# Changing an antibody against a DUF2283 protein

The surface that this antibody covered had three parts: a stretch of strands, a short glycine-rich loop, and one face of a helix. It belonged to a DUF2283 domain-containing protein from Sphingobacteriales, and it mixed aromatic side chains with acidic and polar ones.

The target sequence was: MTESVIYHLETEDGVRSIKIKPINEVLPNGDHYATGIFDLSEGDVGLGQVIFDILTDEWEYNGVGELTQDQLFEIVSYIHKHKRDGE

The starting antibody Fv was: VH: QVQLVQSGPEVKKPGASVKVSCKASGYTFTGSSISWVRQAPGQGLEWLGWIFLYNGNANYAQKFQGRVTMTTDTSTSTASMELRSLRSDDTAVYYCARQVYGFAPPDRDDPVSYLDPWGQGTLVTVSS VL: DIQMTQSPVSLSASVGDRVTITCRASQSIRNYLNWYQQKPGRAPKLLIYYASNLHTGGPSRFSGRGSETEFSLTISSLQPEDFATYYCQQYYNYPLTFGQGTKLEIK

Folding the sequences together gives this model.
């Protein structure tokens, strides 16, 4: 996943549109480096970051308050499948 | 190996505050989140919240919202939990534990989360 | 809050017995359930995660099963070191909650 994606999260209260933005660094030589960090937002509201360890597929989440665990895990599952699709 | 070492036992009076520390060693990227759980004498386990070690973002159980503050010191890999306005029913062993996030084998399609390892516990006694 | 109800509260058994402990959630939690073992005076220790996955290095006599609202932990042939209190724990939503515990005692 190299571009921002809108994930449509179905909830009891309707559909939430969650923007998933991959964070890349630009190396001194101009090459792009995927950090394993994904920013989550809903409109202008930040929802925190999902952070993957590229060596182990373990992950962390640093957001507060606005996603239920089930919603977070659904988003993480989506990112996990699409960051390494066709493994 | 990740190890969590907690501060020593505390005795407090009602209305006081207590701060329990938890120092992580052997820490990897995946062990950057710390949960706090307590156990009253002869009772079960109760989760207080968690903190992301490297930026201090925290999530508190609603029951403790307003009474608990969790902080980090990244230079020493230490998480701390402060519980204010202590009551006698806050007497418990307080544990820190690493909150692990991963994916379930064999397919590794489904997110998992669990507490491993746990610190040794810190007894906090609140008495008149 | 999601309530986790364990049964039995305590259980007496002999070495070599097959033991089953149950855990029920007040709502569906999918497979988002862990089991912990706690010996007296010790911190809890992860035993099973994601309902059925034995933690690395755990004894193969332990198994977990279930989904949604009904879960169980089975010890196929009880050993002396298995006498402890067992807790289930859900992580479907915050707050993280534990069952009341099942104390397994020697008969």
């Amino acid at each position: 996943m190299t571009e921002s994606v809108i994930y449509h999260l179905e909830t009891e209260d309707g559909v939430r549109s969650i923007k998933i933005k991959p964070i890349n660094e630009v190396l001194p030589n101009g090459d792009h480096y995927a950090t394993g960090i994904f920013d989550l937002s809903e409109g202008d509201v930040g929802l925190g970051q999902v952070i993957f360890d590229i060596l182990t597929d373990e992950w962390e989440y640093n957001g507060v308050g606005e996603l239920t665990q089930d919603q977070l895990f659904e988003i993480v599952s989506y990112i996990h499948k699409h960051k390494r699709d066709g493994e | 190996q990740v190890q969590l070492v907690q501060s020593g036992p505390e005795v407090k009076k009602p209305g006081a505050s207590v701060k329990v520390s938890c120092k992580a060693s052997g820490y990897t990227f995946t062990g950057s989140s710390i949960s706090w759980v307590r156990q009253a004498p002869g009772q079960g386990l109760e989760w207080l919240g968690w903190i992301f070690l490297y930026n201090g973002n925290a999530n508190y159980a609603q029951k403790f919202q307003g009474r608990v503050t969790m902080t980090t010191d990244t230079s020493t890999s230490t998480a701390s939990m402060e519980l204010r306005s202590l009551r006698s029913d806050d007497t418990a062993v307080y544990y820190c534990a690493r909150q692990v996030y991963g994916f379930a084998p064999p397919d590794r399609d489904d997110p998992v989360s669990y507490l491993d390892p746990w610190g040794q516990g810190t007894l906090v006694t609140v008495s008149s | 809050d999601i309530q986790m109800t364990q049964s039995p509260v305590s259980l007496s058994a002999s070495v070599g017995d097959r033991v089953t402990i149950t855990c029920r959630a007040s709502q569906s939690i999918r497979n988002y359930l862990n089991w912990y073992q706690q010996k007296p005076g010790r911190a809890p220790k992860l035993l099973i995660y994601y309902a059925s996955n034995l933690h690395t290095g755990g004894p193969s006599r332990f198994s977990g099963r279930g989904s949604e609202t009904e879960f169980s932990l089975t010890i196929s042939s009880l050993q002396p070191e298995d006498f402890a209190t067992y807790y289930c724990q859900q992580y479907y939503n915050y707050p993280l909650t534990f069952g009341q515990g099942t104390k397994l005692e020697i008969k």

Nothing here was measured at the bench; every structure and every effect on binding came from a model.

I'll mark the antibody's heavy and light chains with H: and L:, and leave target residues without a prefix. Numbering is sequential along each chain. A script made each change on the running best, and only predicted improvements were carried forward.

## Trial 1: H:Phe29→Leu + H:Asn57→Trp

We began with a pair of changes. H:Phe29, in CDR-H1, had no lasting target contact. H:Asn57, in CDR-H2, hydrogen-bonded to the backbone of target Asn62 and rested against Val64. Per the model, the pair probably lowered affinity, and it was dropped.

The tryptophan lay against target Gly63 and Val64 without that hydrogen bond. Losing the bond may have been the cost, but the two changes were never separated.

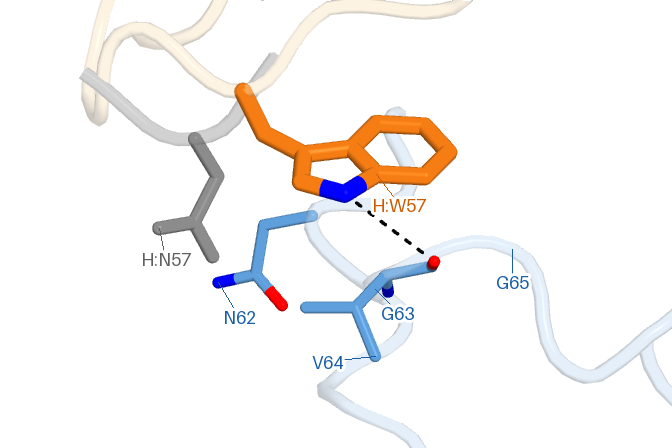
H:Asn57→Trp beside target Asn62, Gly63 and Val64, with the old side chain gray, the new one orange and target residues blue. Here and below, any dashes link polar atoms that lie close in one sampled model; some don't hold up in repeat predictions, and the text doesn't count them.

## Trial 2: L:Tyr94→His

Over in CDR-L3, L:Tyr94 leaned on target Gln69 and hydrogen-bonded to it. According to the prediction, the histidine variant bound better than the running best, and it took that place.

Histidine kept both contacts, and neighboring L:Asn93 gained a hydrogen bond to target Asp70, although H:Pro111 lost its packing against target Trp59, Val76 and Ser77. Perhaps the smaller polar ring let the light-chain loop settle better against the helix.

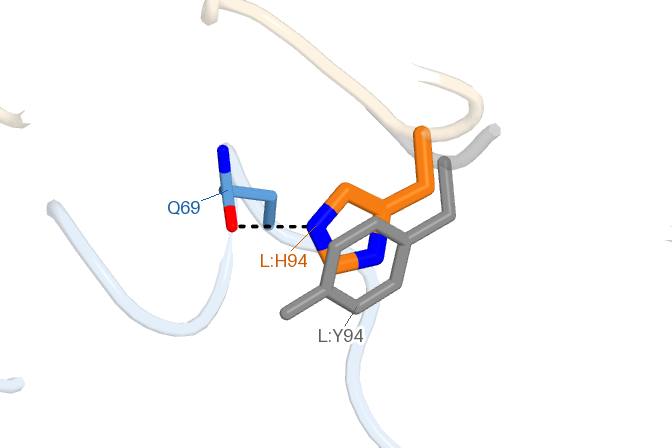
L:Tyr94→His beside target Gln69.

## Trial 3: H:Phe103→Ser

H:Phe103, in CDR-H3, sat among target Phe52, Asp57, Trp59, Val76 and His80. With serine engineered in, the target was expected to find the antibody a far looser partner, so phenylalanine stayed.

The model could not place this variant with confidence. Presumably a small hydroxyl side chain could not fill the largely aromatic pocket that the ring had occupied.

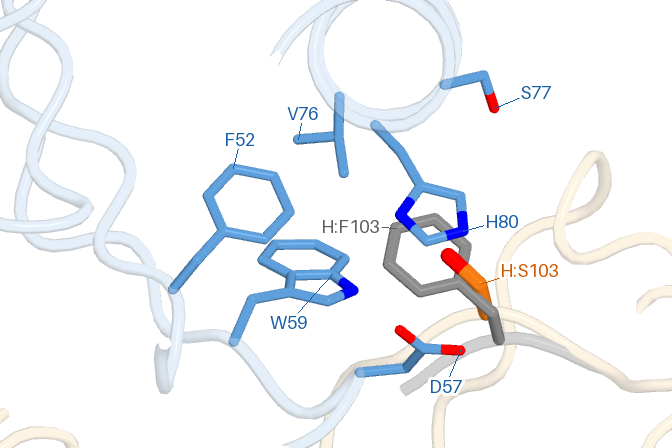
H:Phe103→Ser, laid onto the earlier design's pose, among target Phe52, Trp59, Val76 and His80.

## Trial 4: H:Ala58→Asn

H:Ala58, in CDR-H2, only grazed target Val64. The asparagine variant showed essentially unchanged predicted binding and was not kept.

Asparagine found no stable partner, while H:Phe29 picked up contact with target Glu60. This position seemed too peripheral for the swap to matter.

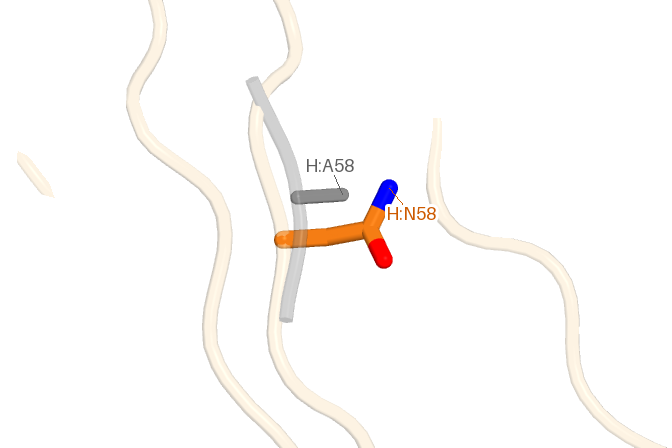
H:Ala58→Asn, with no target residue near enough to draw.

## Trial 5: L:Asn93→Tyr

L:Asn93, in CDR-L3, hydrogen-bonded to the backbone of target Gln69 and to Asp70, which it also lay against. The tyrosine variant showed poorer predicted binding and was set aside.

Tyrosine merely brushed those two residues, and L:Tyr91 lost its backbone hydrogen bond to target Gln69. The long ring probably could not reproduce the close polar contacts of a short amide.

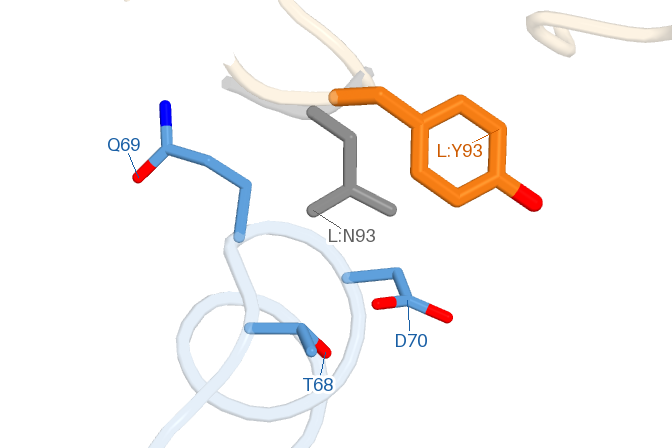
L:Asn93→Tyr near target Thr68, Gln69 and Asp70.

## Trial 6: H:Gly102→Ala

H:Gly102, in CDR-H3, used its backbone to hydrogen-bond to target Trp59. When alanine was evaluated, the antibody was computed to bind about as strongly as the running best, so glycine remained.

The bond survived, as a backbone bond can when the side chain changes, though H:Asp109 lost its packing against target Lys81. There was apparently room for a methyl group.

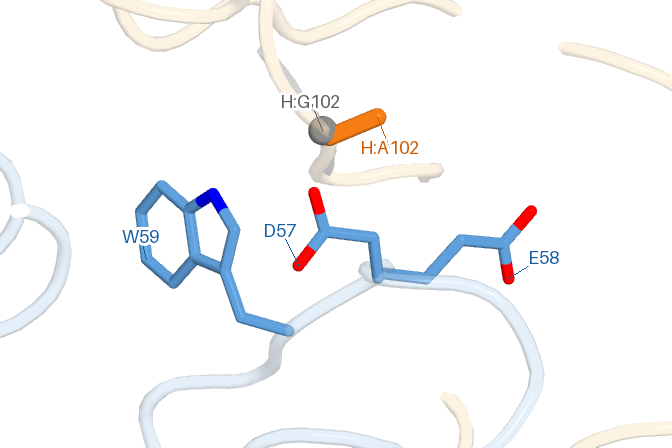
H:Gly102→Ala alongside target Asp57, Glu58 and Trp59.

## Trial 7: L:Asn93→Ile

This trial returned to L:Asn93 and its hydrogen bonds to target Gln69 and Asp70. Per the model, isoleucine probably lowered affinity, and asparagine stayed.

Isoleucine made only glancing contact with target Gln69, and its side chain had no way to form hydrogen bonds. Taken with the tyrosine result, this suggested that the site preferred a compact polar group.

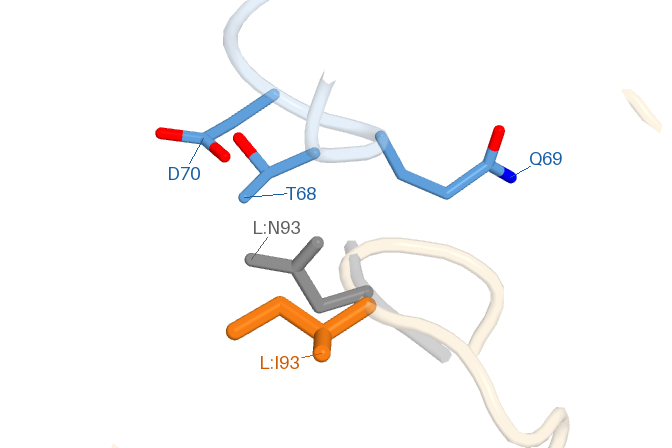
L:Asn93→Ile near target Thr68, Gln69 and Asp70.

## Trial 8: H:Phe52→Leu

H:Phe52, in CDR-H2, lay across target Glu60 and Asn62. According to the prediction, the leucine variant bound much like the running best, and it was not adopted.

Leucine contacted target Tyr61 and Asn62, while H:Tyr101 gained contact with target Phe73. A nonpolar side chain could apparently cover this patch without being aromatic.

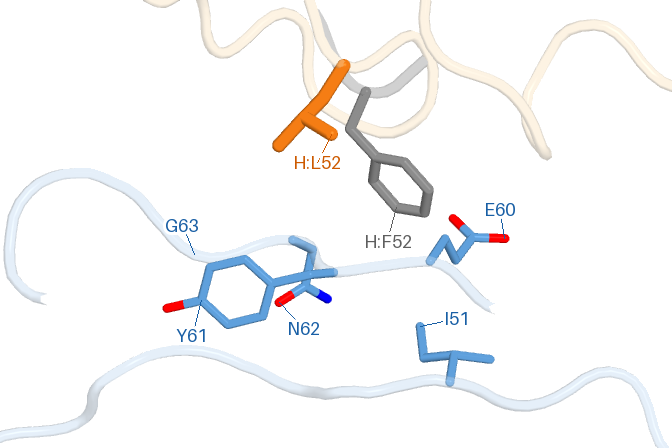
H:Phe52→Leu by target Glu60, Tyr61 and Asn62.

## Trial 9: H:Gly31→Arg + H:Ser32→Arg

H:Gly31 and H:Ser32, in CDR-H1, both just skimmed target Glu60. With two arginines built in, the target was predicted to find the antibody a tighter partner, and this became the running best.

The arginines, too, only skimmed Glu60. Elsewhere, H:Asp109 gained a salt bridge to target Arg84 and lost its packing against Lys81. The local contacts did not explain the gain. Positive charge near an acidic strand may have helped, but neither arginine was tested alone.

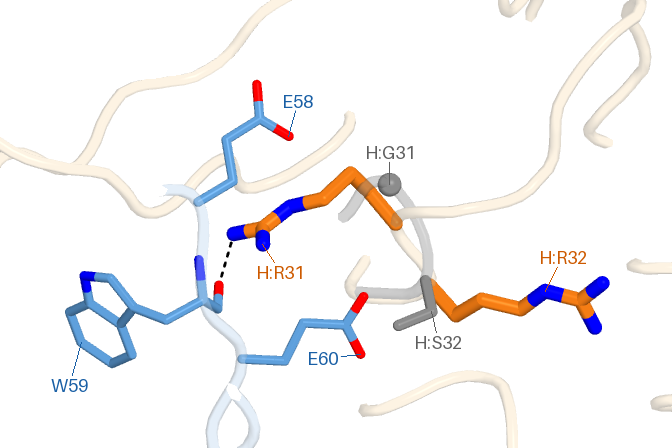
H:Gly31→Arg + H:Ser32→Arg near target Glu58, Trp59 and Glu60.

## Trial 10: H:Gly102→Val

H:Gly102 still held its backbone hydrogen bond to target Trp59. Valine at this position yielded a binder modelled as roughly equivalent to the running best, and it was not kept.

Valine preserved the bond and touched target Glu58. H:Asn59 gained hydrogen bonds to the target backbone at Gly63 and Gly65, as did L:Asn93 at Asp70. As with alanine, the backbone seemed to matter more than the side chain.

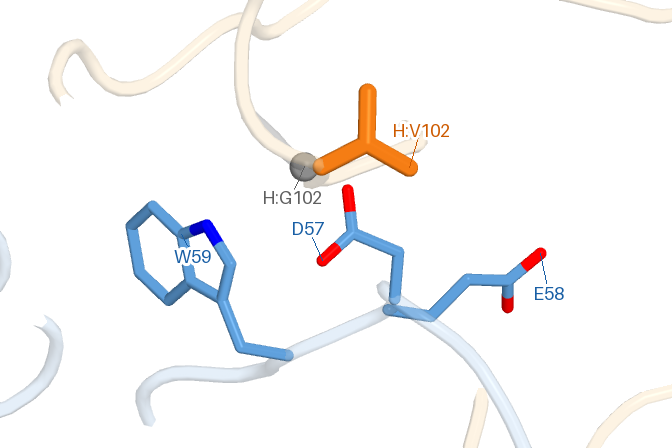
H:Gly102→Val alongside target Asp57, Glu58 and Trp59.

## Trial 11: H:Arg108→Ser

H:Arg108, in CDR-H3, formed a salt bridge with target Asp57, and its backbone hydrogen-bonded to His80 and Arg84. The serine variant showed better predicted binding and became the running best.

Serine gave up those bonds and scarcely reached target His80. Next door, however, H:Asp109 gained a hydrogen bond to His80 and regained contact with target Lys81. Removing a bulky positive side chain may have let the aspartate sit better against this basic patch.

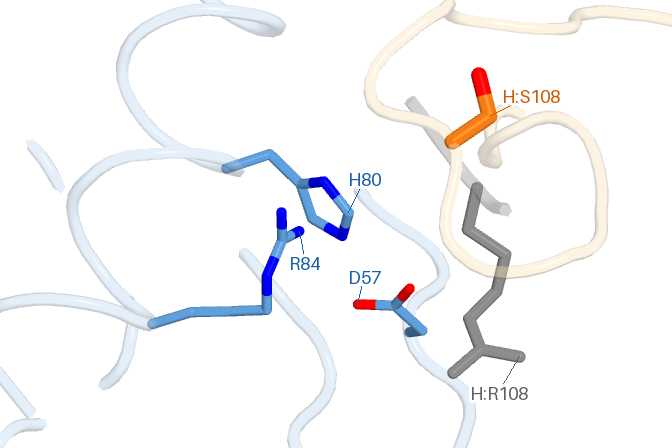
H:Arg108→Ser with target Asp57, His80 and Arg84.

## Trial 12: H:Pro111→His

H:Pro111, further along CDR-H3, rested on target Phe73. On evaluation, the histidine variant was computed to bind far more weakly than the running best and was discarded.

Histidine touched target Trp59, Phe73 and Val76, and hydrogen-bonded to Ser77 and the Phe73 backbone. Yet H:Gly102, H:Asp109 and L:Tyr92 lost their hydrogen bonds to target Trp59, His80 and Asp70, respectively. Replacing the compact, rigid proline probably bought local contacts at the expense of the wider fit.

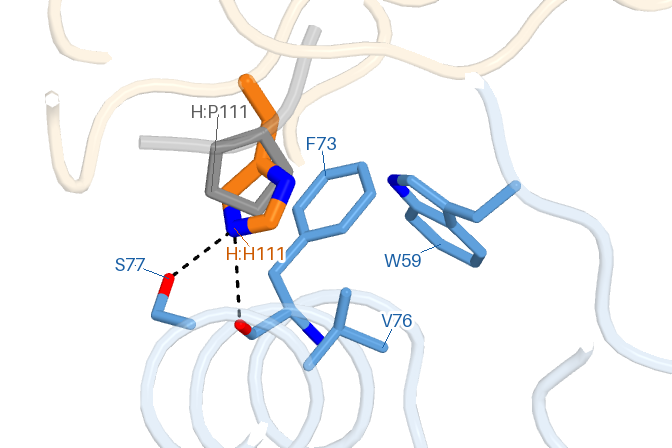
H:Pro111→His among target Trp59, Phe73, Val76 and Ser77.

## Trial 13: H:Asp110→Asn

H:Asp110, also in CDR-H3, made only faint contact with target Ser77. Per the model, asparagine probably reduced affinity, so aspartate stayed.

Asparagine had no lasting target contact, although H:Ser108, H:Asp109 and H:Pro111 gained contacts with target His80, Lys81 and Ser77, respectively. These did not account for the loss. The negative charge may have supported the loop's shape or complemented nearby basic residues.

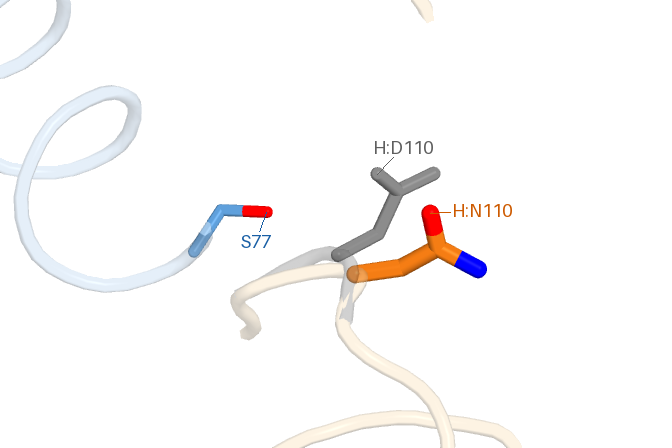
H:Asp110→Asn near target Ser77.

## Trial 14: H:Asn59→Tyr + H:Phe103→Asp

H:Asn59, in CDR-H2, hydrogen-bonded to the backbone of target Gly63, while H:Phe103 filled its pocket between strands and helix. According to the prediction, the double variant bound far worse than the running best, and it was dropped.

No reliable bound arrangement emerged. Given the earlier serine result, a charge in that greasy pocket, beside target Asp57, was the likelier cause, though the tyrosine could have contributed.

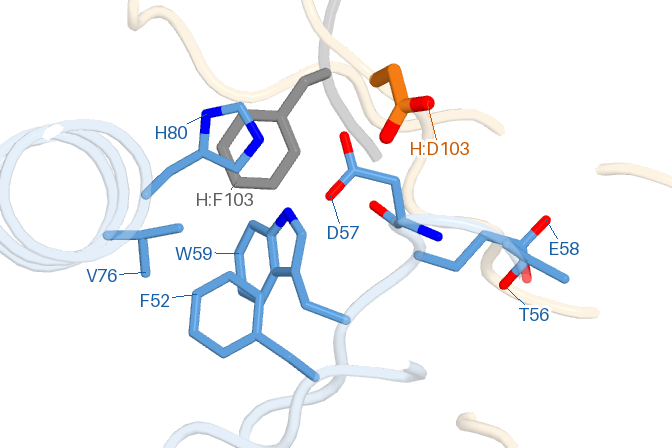
H:Phe103→Asp, laid onto the earlier design's pose, among target Phe52, Asp57, Trp59, Val76 and His80.

## Trial 15: H:Asn59→Ser

Here H:Asn59, with its hydrogen bond to the target Gly63 backbone, was changed alone. With serine in place, the target was expected to find the antibody much the same partner, and the running best stood.

Serine made no persistent contact, which suggested that this particular hydrogen bond contributed little.

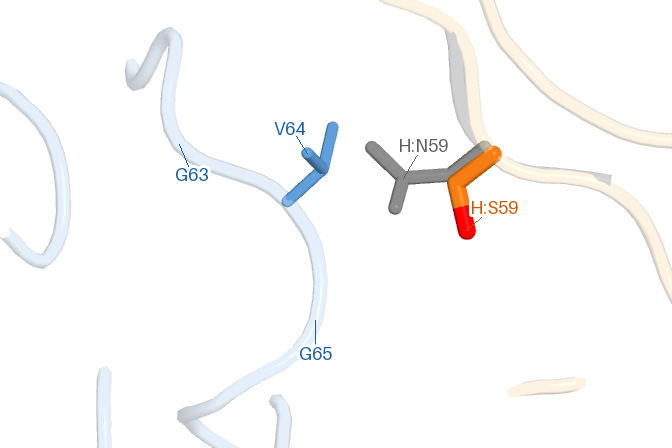
H:Asn59→Ser near target Gly63, Val64 and Gly65.

## Trial 16: L:Tyr32→Glu

L:Tyr32, in CDR-L1, pressed against target Phe73. Glutamate at this position yielded a looser binder in the model and was not kept.

Glutamate hardly reached Phe73, and L:Tyr92 lost its backbone bond to target Asp70. New packing by H:Tyr101 on target Phe73, and by H:Pro111 on Trp59 and Val76, did not compensate. A carboxylate was probably a poor neighbor for the target's nonpolar ring.

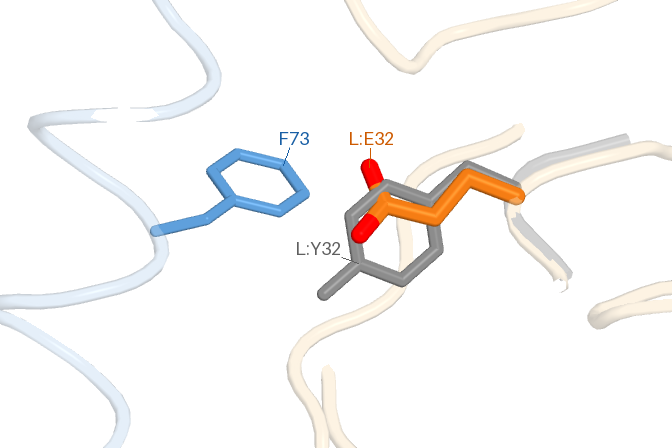
L:Tyr32→Glu beside target Phe73.

## Trial 17: H:Tyr101→Asn

H:Tyr101, in CDR-H3, paired backbone to backbone with target Trp59 and lay against Trp59 and Glu60. The asparagine variant showed about the same predicted binding, so tyrosine remained.

Asparagine kept the pairing and the Trp59 packing, and added hydrogen bonds to target Glu60 and the Trp59 backbone. Polar contacts plausibly made up for the missing ring.

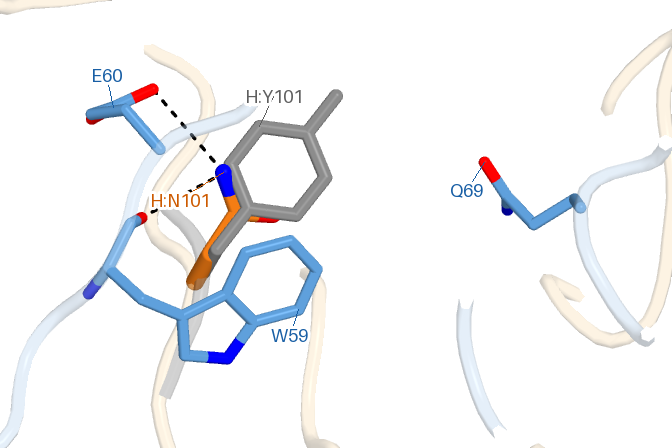
H:Tyr101→Asn with target Trp59, Glu60 and Gln69.

## Trial 18: H:Tyr101→Ile + L:Tyr92→Trp

H:Tyr101 again started against target Trp59 and Glu60. L:Tyr92, in CDR-L3, touched target Asp70 and shared a backbone hydrogen bond with it. Evaluated together, these changes were predicted to make binding far weaker than in the running best, and they were discarded.

Isoleucine kept the Trp59 contacts but left Glu60, and tryptophan touched Asp70 without the backbone bond. H:Ser33 lost its hydrogen bond to target Glu60, although H:Arg31 gained a salt bridge there. Disturbed polar contacts on both chains may explain the drop, but neither change could be singled out.

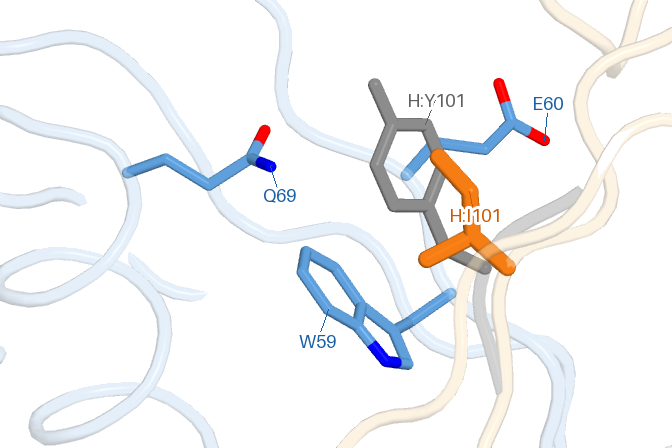
H:Tyr101→Ile with target Trp59, Glu60 and Gln69.

## L:Tyr94→His + H:Gly31→Arg + H:Ser32→Arg + H:Arg108→Ser

The overall best design combined the changes from trials 2, 9 and 11. It was predicted to bind far better than the starting antibody, and its interface was modelled with confidence. In that structure, H:Arg32 formed a salt bridge with target Glu60.

Its sequence was: VH: QVQLVQSGPEVKKPGASVKVSCKASGYTFTRRSISWVRQAPGQGLEWLGWIFLYNGNANYAQKFQGRVTMTTDTSTSTASMELRSLRSDDTAVYYCARQVYGFAPPDSDDPVSYLDPWGQGTLVTVSS VL: DIQMTQSPVSLSASVGDRVTITCRASQSIRNYLNWYQQKPGRAPKLLIYYASNLHTGGPSRFSGRGSETEFSLTISSLQPEDFATYYCQQYYNHPLTFGQGTKLEIK

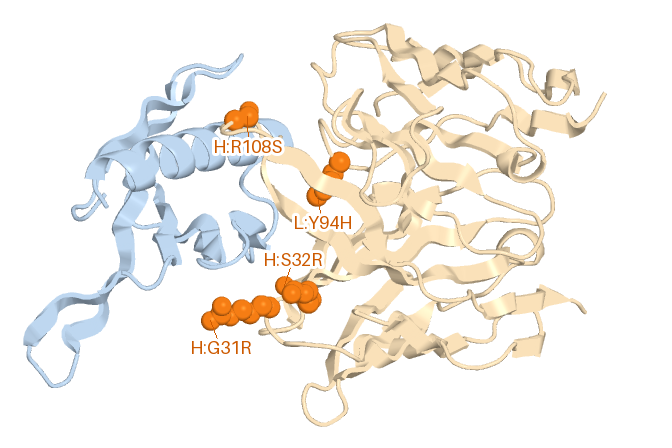
The whole final complex, with the target pale blue, the binder pale orange and side chains that differ from the start as orange spheres.

So what did this target want from a binder? At the center, the predictions favored a large nonpolar ring, H:Phe103, in the pocket lined by target Phe52, Trp59, Val76 and His80. Around target Phe73 they favored compact H:Pro111 and aromatic L:Tyr32, with L:Tyr91 packed alongside.

At target Gln69 and Asp70, the predictions favored modestly sized hydrogen-bonding side chains, L:Asn93 and L:His94, beside the backbone bonds of L:Tyr91 and L:Tyr92. Along the strand, H:Tyr101 and H:Gly102 held target Trp59 through their backbones; the first tolerated asparagine, and the second alanine or valine. At the edges, the model preferred the arginine pair near target Glu60, and small H:Ser108 followed by acidic H:Asp109 and H:Asp110 near the helix's basic end.

The predictions argued against a small polar residue in the pocket, a negative charge against target Phe73, and bulky or greasy replacements for L:Asn93. They also warned against simply adding contacts: histidine in place of H:Pro111 touched more of the target, yet hydrogen bonds were lost on both chains and predicted binding fell sharply.